Interviewer: A phenylalanine in a loop stands out at this site on 3-hydroxyacyl-ACP dehydratase from Pseudoalteromonas, among valines and several charged residues. The binder is a 79-residue minibinder.

The target sequence: MISPDNLPHKPPFKFVDRVVEVKPNESIIAQKFIGYNEPCLEGHFPDEPVFPGVLIVEAMAQASGLCITGKSKGVIAGIDKVKFLTPVLPGQVLEIRAMVEIALGELVKFKVAAWVNDEQVASARIAIRYLDQIGEKDV

The starting design: SAYMNRLMRLAARSQLREVEEAIRRRRAGEPVDADGLFPGMPVGKILPEPDPKAPPTLEELLEMKRYLEQLIAALERQQ

Folding the sequences together gives this model.
């Protein structure tokens, strides 16, 4: 069963709150709820709290990592074609849609987009390298 | 943290490649897809430009390139 609890990350770095749909090794749709009390918002723009783009990328990577079954924990191996189209604000639900573009052994590249209210707010291509299950660290 | 620093550098380098391609296209007279180049910089939270339909000028792209290069250099020094 694929769920957010399968992520190796722990709070506060867990950025997948719900898995909406998964086609193992093909695609995943997941959600991150953007709370008003997110610690990352406090120093960012005090007058205009905006969810940082780098954390959108982290959420995209975590969701993508859940797509692949039978592999160990993964790390981000690369990021390309990052676009941030619309600011993400408190009270919104960030929906991440990721699909496998290329899978080569332990390296998987994803085409990823993030959405709020049926409007695309970001996109990227993210490569994840899955670690061997031989004493590798979990974080 | 070191993890967040690396993530920011990866995102900034990705954006830099997109800006460099936009510069090349502008100089070659080719269409430029500027969507996503201004809002949501890796560490910035700038609201959408007041005129999102106007493509960025070459000068604006060159300024964005300089900003990203400075950001990456600063992040590398913090390691």
């Amino acid at each position: 069963m694929i769920s957010p609890d399968n992520l190796p990350h722990k709070p506060p770095f867990k950025f997948v709150d719900r898995v909406v749909e998964v086609k193992p090794n093909e695609s995943i749709i997941a959600q991150k709820f953007i709370g008003y009390n997110e610690p990352c918002l406090e120093g960012h723009f005090p007058d205009e709290p905006v969810f940082p783009g780098v954390l959108i990328v982290e959420a995209m990577a975590q969701a993508s990592g859940l797509c692949i079954t039978g592999k160990s924990k993964g790390v981000i191996a690369g990021i390309d074609k990052v676009k941030f189209l619309t600011p993400v604000l408190p009270g919104q639900v960030l929906e991440i849609r990721a699909m496998v573009e290329i899978a080569l052994g332990e390296l998987v590249k994803f085409k990823v987009a993030a959405w709020v209210n049926d409007e695309q707010v970001a996109s990227a291509r993210i490569a994840i390298r899955y670690l061997d299950q031989i004493g590798e660290k979990d974080v | 943290s070191a993890y967040m620093n690396r993530l920011m550098r990866l995102a900034a380098r990705s954006q830099l490649r997109e800006v460099e391609e936009a510069i090349r296209r502008r100089r070659a007279g080719e269409p430029v897809d500027a969507d996503g180049l201004f809002p949501g910089m890796p560490v910035g939270k700038i609201l959408p430009e007041p005129d999102p339909k106007a493509p960025p000028t070459l000068e604006e792209l060159l300024e964005m390139k300089r900003y990203l290069e400075q950001l990456i250099a600063a992040l590398e020094r913090q390691q």

How do the two meet?

Designer: That residue, target Phe84, touches binder Gln15 and shares a backbone hydrogen bond with binder Gly36. The binder's first helix supplies most of the contacts, running from target Glu58 and Val54 past Ile79 to Asp80, Lys81 and Val82. All the structures and binding effects here are computed, and only experiments could confirm them.

Interviewer: What does Ala11Ile, in that first helix, do?

Designer: The modelled interface improves greatly, and this becomes the working design. Alanine only grazes target Ile79, whereas isoleucine reaches target Val54, Val57 and Phe84. Binder Met4 also gains contact with target Phe13, though binder Glu18 loses its salt bridge to target Lys81. The larger side chain probably fills a hydrophobic gap.

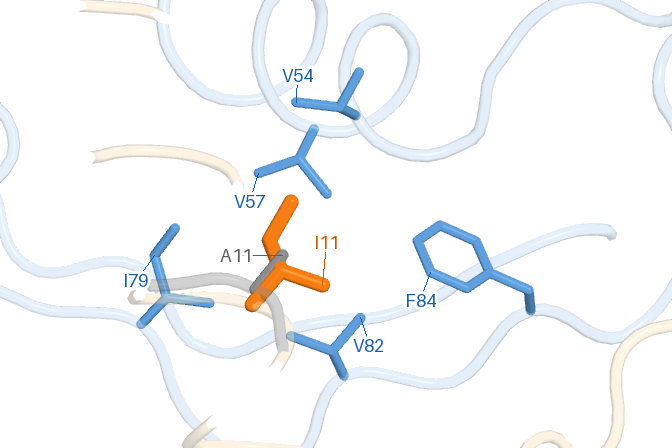
Ala11Ile is shown near target Val54, Val57 and Phe84, with the old side chain gray, the new one orange and target residues blue. Throughout, dashed lines are the polar contacts of just the one model drawn; a bond that most other predictions lack is treated as absent in the text.

Interviewer: And Leu7Gln, one helical turn earlier?

Designer: The modelled interaction gets much weaker. Leucine rests against target Val54 and Glu58, while the glutamine variant cannot be placed reliably, so its contacts are unknown. A polar amide may be a poor partner for that valine.

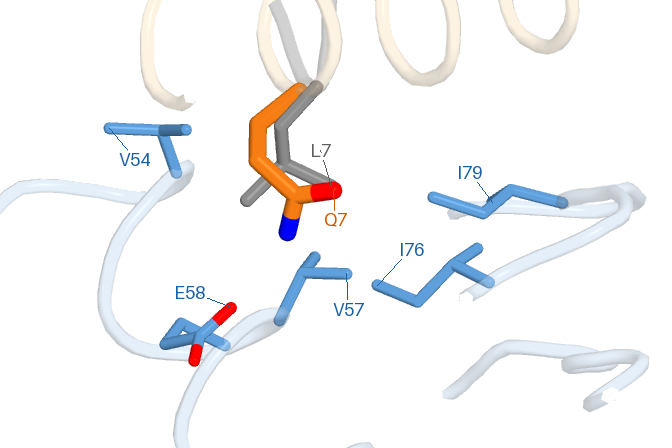
Leu7Gln is overlaid on the earlier design's pose near target Val54 and Glu58.

Interviewer: What about Ser14Trp in the first helix together with Val43Asn in the second?

Designer: The modelled interface deteriorates. Serine hydrogen-bonds to the backbone of target Lys81 and Val82; tryptophan lies against them and Asp80 without those bonds. The pose shifts, and binder Arg17 loses its hydrogen bond to target Ile79 and its salt bridge to Asp80. Binder Pro42 gains backbone bonds to target Gly53 and Val54, while Asn43 just brushes target Phe45. Crowding by tryptophan is plausible, but the trial doesn't separate the edits.

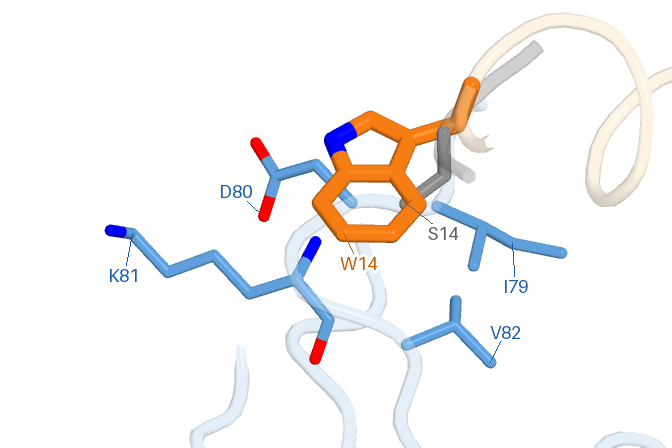
Ser14Trp is shown beside target Asp80, Lys81 and Val82.

Interviewer: How does Met41Val, in the second helix, fare?

Designer: The modelled interface is about the same, so methionine stays. It has no lasting target contact in this design, and valine only skims target Phe84.

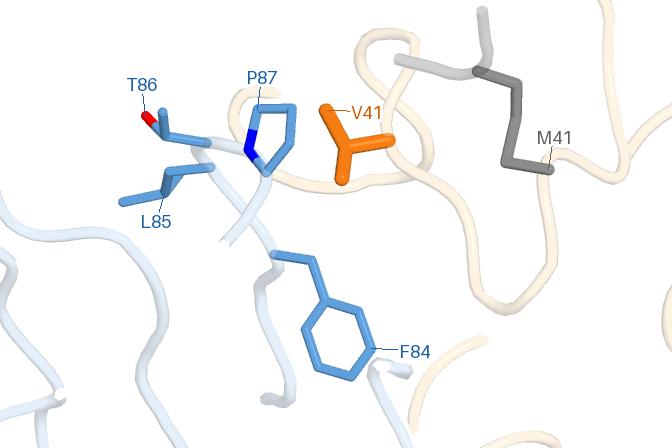
Met41Val appears near target Phe84 and Pro87, with the old binder overlaid on the new pose.

Interviewer: And Val43Leu, in the same helix?

Designer: The modelled interaction holds level. Valine makes no consistent contact, and leucine adds a backbone hydrogen bond with target His44 that brings no evident benefit. The working design keeps valine.

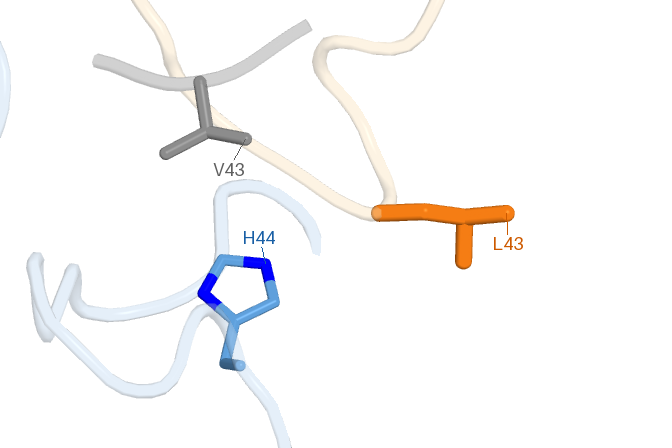
Val43Leu appears beside target His44, with the old binder overlaid on the new pose.

Interviewer: Back in the first helix, what comes of Gln15Arg?

Designer: A sharp deterioration of the modelled interface. Glutamine touches target Val82 and Phe84 only lightly, and the arginine variant has no dependable pose. Those light contacts don't explain so large a loss, though extra length or positive charge near target Lys83 could contribute.

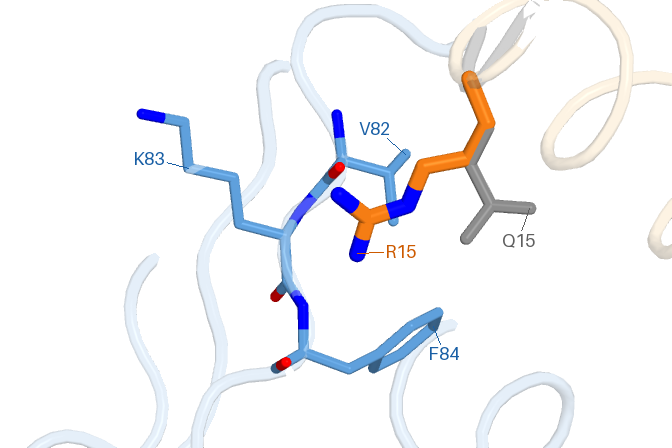
Gln15Arg is overlaid on the earlier design's pose near target Val82, Lys83 and Phe84.

Interviewer: What happens with its neighbour, Ser14Arg?

Designer: The modelled interaction becomes far weaker. Serine fits against target Asp80 and Val82 and bonds to the target backbone, whereas with arginine the binder's placement is uncertain. Taken with the tryptophan variant, this suggests a tight spot suited to a small polar residue.

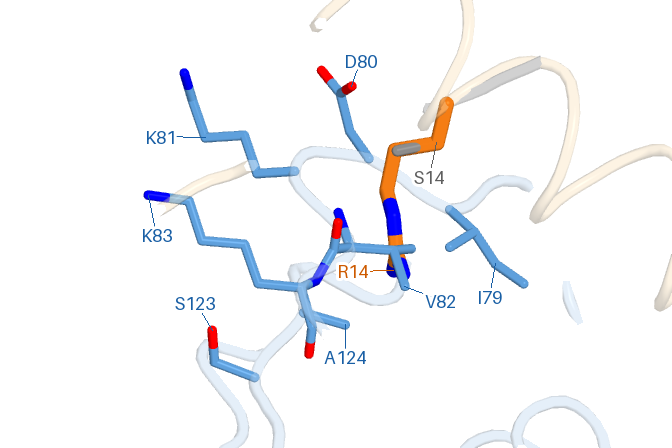
Ser14Arg is overlaid on the earlier design's pose near target Asp80, Lys81 and Val82.

Interviewer: How about Leu10Val, also in the first helix?

Designer: The modelled interface gets worse. Both side chains contact target Ile79, but with valine, binder Arg6 loses its hydrogen bond to target Ile76, and binder Ser14 loses its bond to target Val82 and its contact with Asp80. Binder Glu18 regains its salt bridge and Met4 reaches target Leu55, without making up the difference. Leucine's length may help seat the helix for those hydrogen bonds.

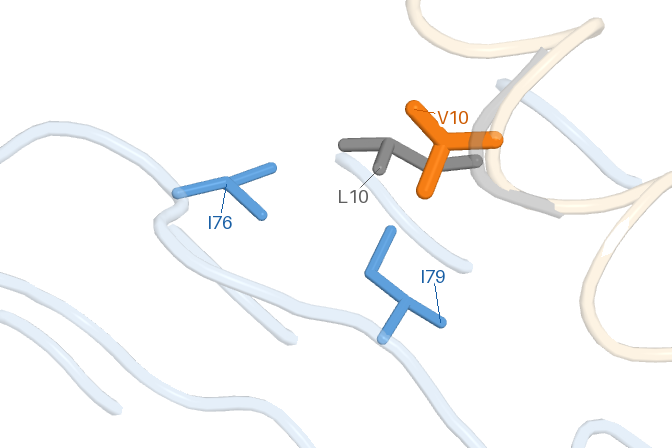
Leu10Val is shown with target Ile76 and Ile79.

Interviewer: And Ile11Val, next door?

Designer: There is little change in the modelled interaction, and isoleucine remains. Valine gives up target Val54 but keeps Val57 and Phe84, so a shorter branched side chain seems sufficient.

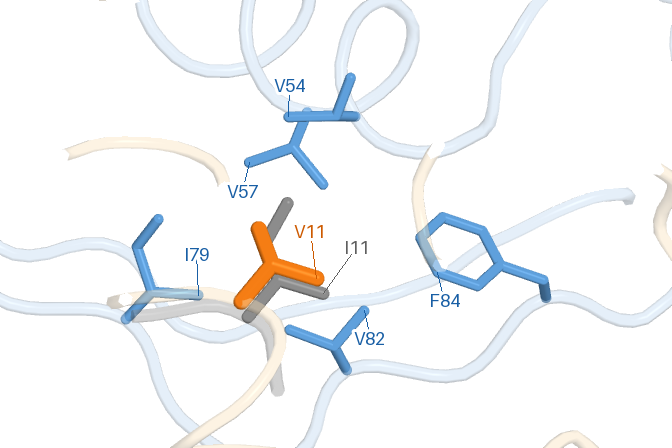
Ile11Val is shown among target Val54, Val57 and Phe84.

Interviewer: What do Asp35Thr, in a binder loop, and Gly40Asn, in the second helix, do together?

Designer: They leave the modelled interface much as it is, and neither is kept. Threonine, like aspartate, grazes target Lys83 and Leu85. Asparagine adds only faint contact with target Phe84, Thr86 and Pro87, where glycine has nothing steady. Both positions look peripheral.

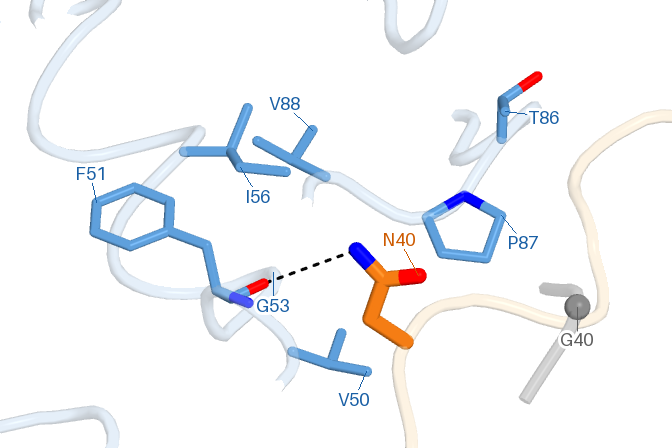
Gly40Asn appears near target Thr86 and Pro87, with the old binder overlaid on the new pose.

Interviewer: And Pro42Ile, in the second helix?

Designer: The modelled interaction gets stronger, and the edit joins the working design. Proline has no stable contact, whereas isoleucine meets target Phe84 and forms backbone-to-backbone hydrogen bonds with Gly53 and Val54. Binder Gln15 now bonds to the backbone of target Val82 and leans on Phe84, and binder Ile11 also reaches that valine. Removing proline's ring may let this segment settle closer. Proline makes bonds to the same partners in the shifted tryptophan variant, so positioning is a likelier explanation than a newly available backbone NH.

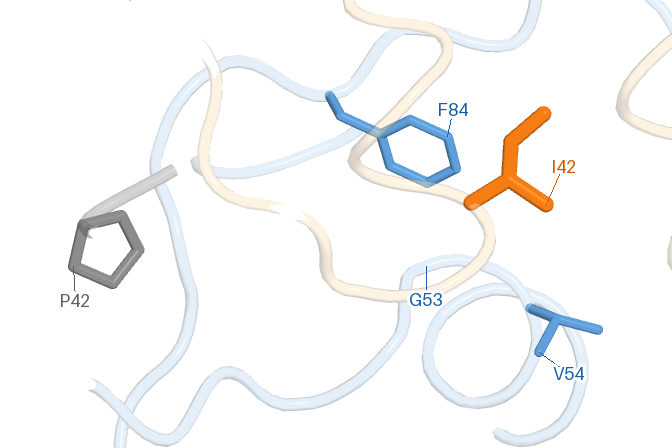
Pro42Ile appears near target Gly53, Val54 and Phe84, with the old binder overlaid on the new pose.

Interviewer: What about two loop edits, Phe38Asn and Glu49Arg?

Designer: The modelled interface improves, and both are carried forward. Binder Phe38 merely brushes target Phe84 and Leu85, while asparagine hydrogen-bonds to the Phe84 backbone. Neither residue at binder position 49 keeps a target contact. An amide suits exposed backbone, but the charge reversal could act at a distance, so the gain belongs to the pair.

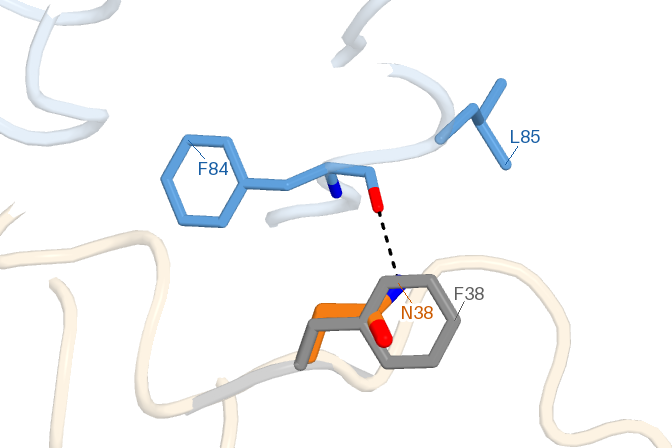
Phe38Asn is shown beside target Phe84 and Leu85.

Interviewer: How does Ile11Thr fare in the first helix?

Designer: The modelled interaction is essentially unchanged, so isoleucine stays. It contacts target Val54, Val57, Val82 and Phe84, of which threonine keeps only Phe84. Isoleucine, valine and threonine all branch near the backbone and all reach that residue, which may matter more than being wholly hydrophobic.

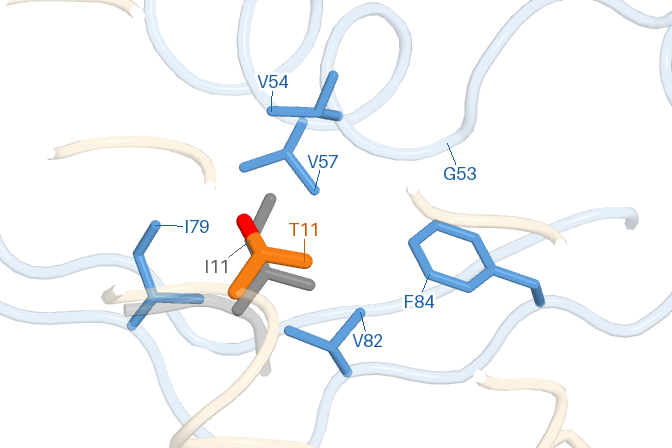
Ile11Thr is shown among target Val54, Val57, Val82 and Phe84.

Interviewer: And Ile11Ala with Ile46Gly, in the loop after the second helix?

Designer: That pair weakens the modelled interaction. Alanine loses the contacts with the target's valines and Phe84, and glycine loses those that binder Ile46 makes with target Val50 and Pro87. The loss agrees with the first trial, but the share due to position 46 is unknown.

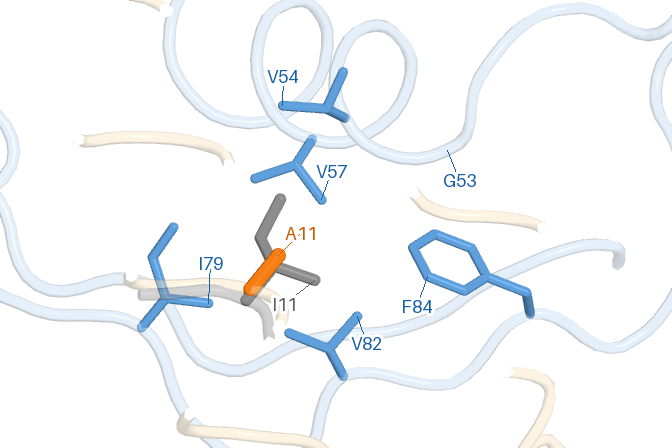
Ile11Ala is shown among target Val54, Val57, Val82 and Phe84.

Interviewer: What does Glu18Trp do, farther along the first helix?

Designer: The modelled interface deteriorates severely. Glutamate forms a salt bridge with target Lys81, despite lying near the similarly charged Asp80. Tryptophan finds no steady partner, and binder Asn38 loses its bond to target Phe84, although binder Ser14 gains one to target Asp80. The salt bridge comes and goes in other variants without such a penalty, so the bulky ring may be part of the cost.

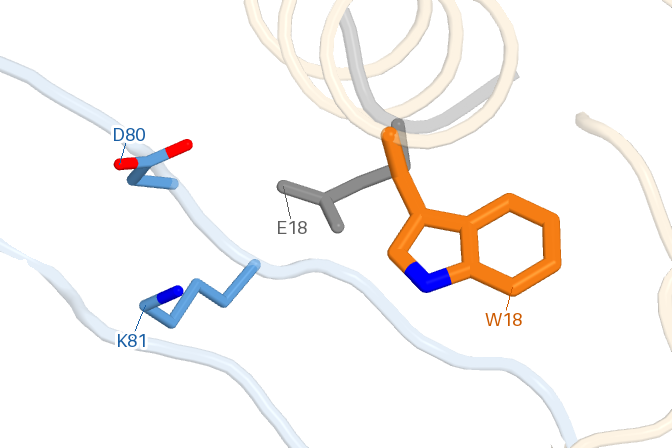
Glu18Trp is shown with target Asp80 and Lys81.

Interviewer: And Glu18Asp combined with Val43Thr?

Designer: The modelled interface stays about level, and neither edit is adopted. Aspartate preserves the salt bridge to target Lys81 without the close approach to Asp80. Threonine, like valine, only skims target Phe45 and Pro52. Either acid seems acceptable opposite the lysine.

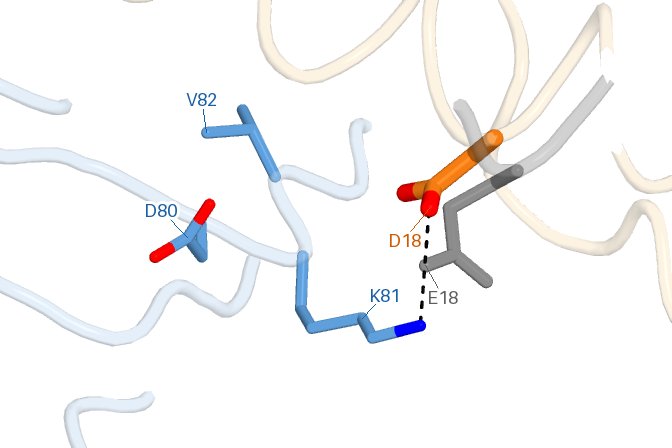
Glu18Asp is shown with target Asp80, Lys81 and Val82.

Interviewer: What about Asn38Lys in the binder loop?

Designer: The modelled interaction hardly moves, so asparagine remains. Lysine also bonds to the backbone of target Phe84, lies against that residue and adds a bond to Leu85. The extra contacts may be offset by the cost of restraining a flexible side chain.

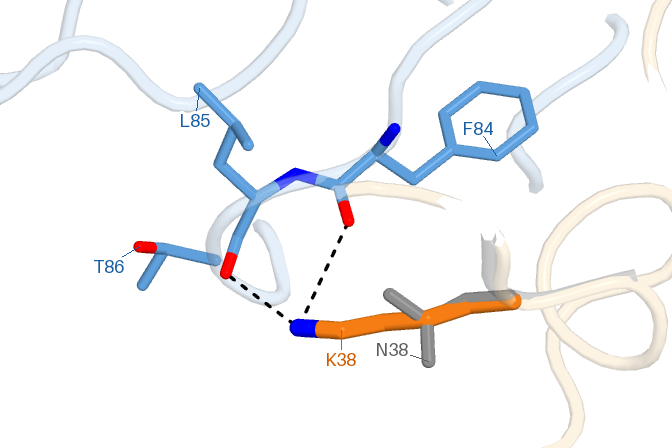
Asn38Lys is shown beside target Phe84, Leu85 and Thr86.

Interviewer: How does Met41Val fare in the present working design?

Designer: It makes no real difference to the modelled interface, and methionine is retained. Methionine now shares a backbone bond with target Gly53 and contacts Phe84 and Pro87. Valine keeps all but Pro87, suggesting that the longer reach adds little.

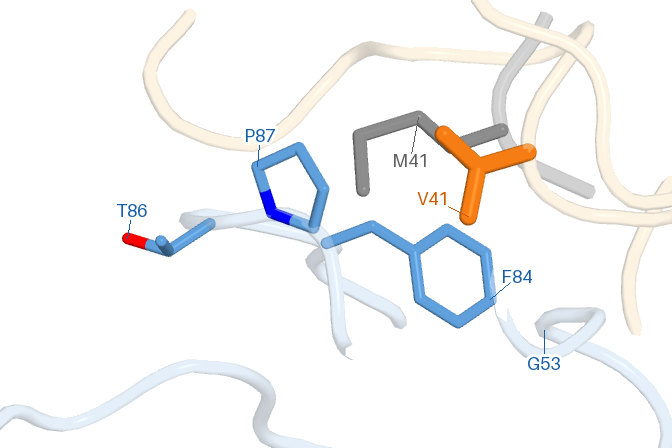
Met41Val is shown near target Gly53, Phe84 and Pro87.

Interviewer: Which design comes out best overall?

Designer: The one carrying Ala11Ile, Phe38Asn, Pro42Ile and Glu49Arg. Its modelled interaction is far stronger than the starting design's, and its interface is predicted with confidence.

Its sequence: SAYMNRLMRLIARSQLREVEEAIRRRRAGEPVDADGLNPGMIVGKILPRPDPKAPPTLEELLEMKRYLEQLIAALERQQ

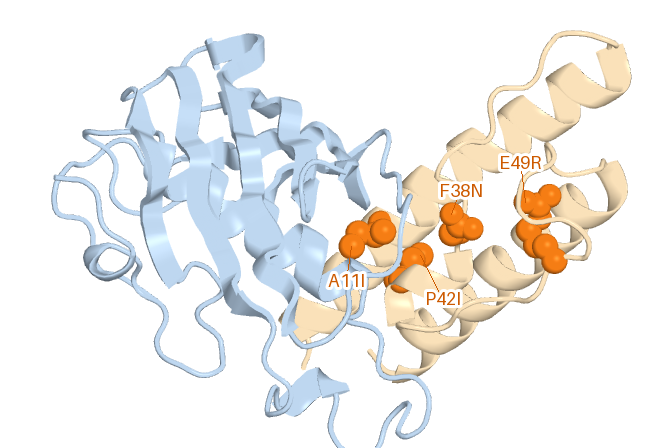
The whole final complex shows the target in pale blue and the binder in pale orange, with side chains that differ from the start as orange spheres.

Interviewer: What does this target want from a binder?

Designer: The predictions favor a helix that covers the target's hydrophobic patch and bonds to the backbone beside it. On the binder, that means leucine at 7 against target Val54, leucine at 10 against target Ile79, and a branched residue at 11 reaching target Phe84. Farther along, they favor a small serine at 14 and glutamine at 15 facing the backbone around target Val82, and an acid at 18 opposite target Lys81, with binder Arg17 paired to target Asp80.

They also favor a second contact area, where binder Ile42 brings its backbone to target Gly53 and Val54. A hydrogen-bond donor at binder position 38 and a hydrophobic side chain at 46 probably help, though that evidence rests on paired edits. Binder positions 35, 40, 41 and 43 look more tolerant. The predictions disfavor glutamine at 7, shortening 10 to valine or 11 to alanine, large side chains at 14, arginine at 15 and tryptophan at 18.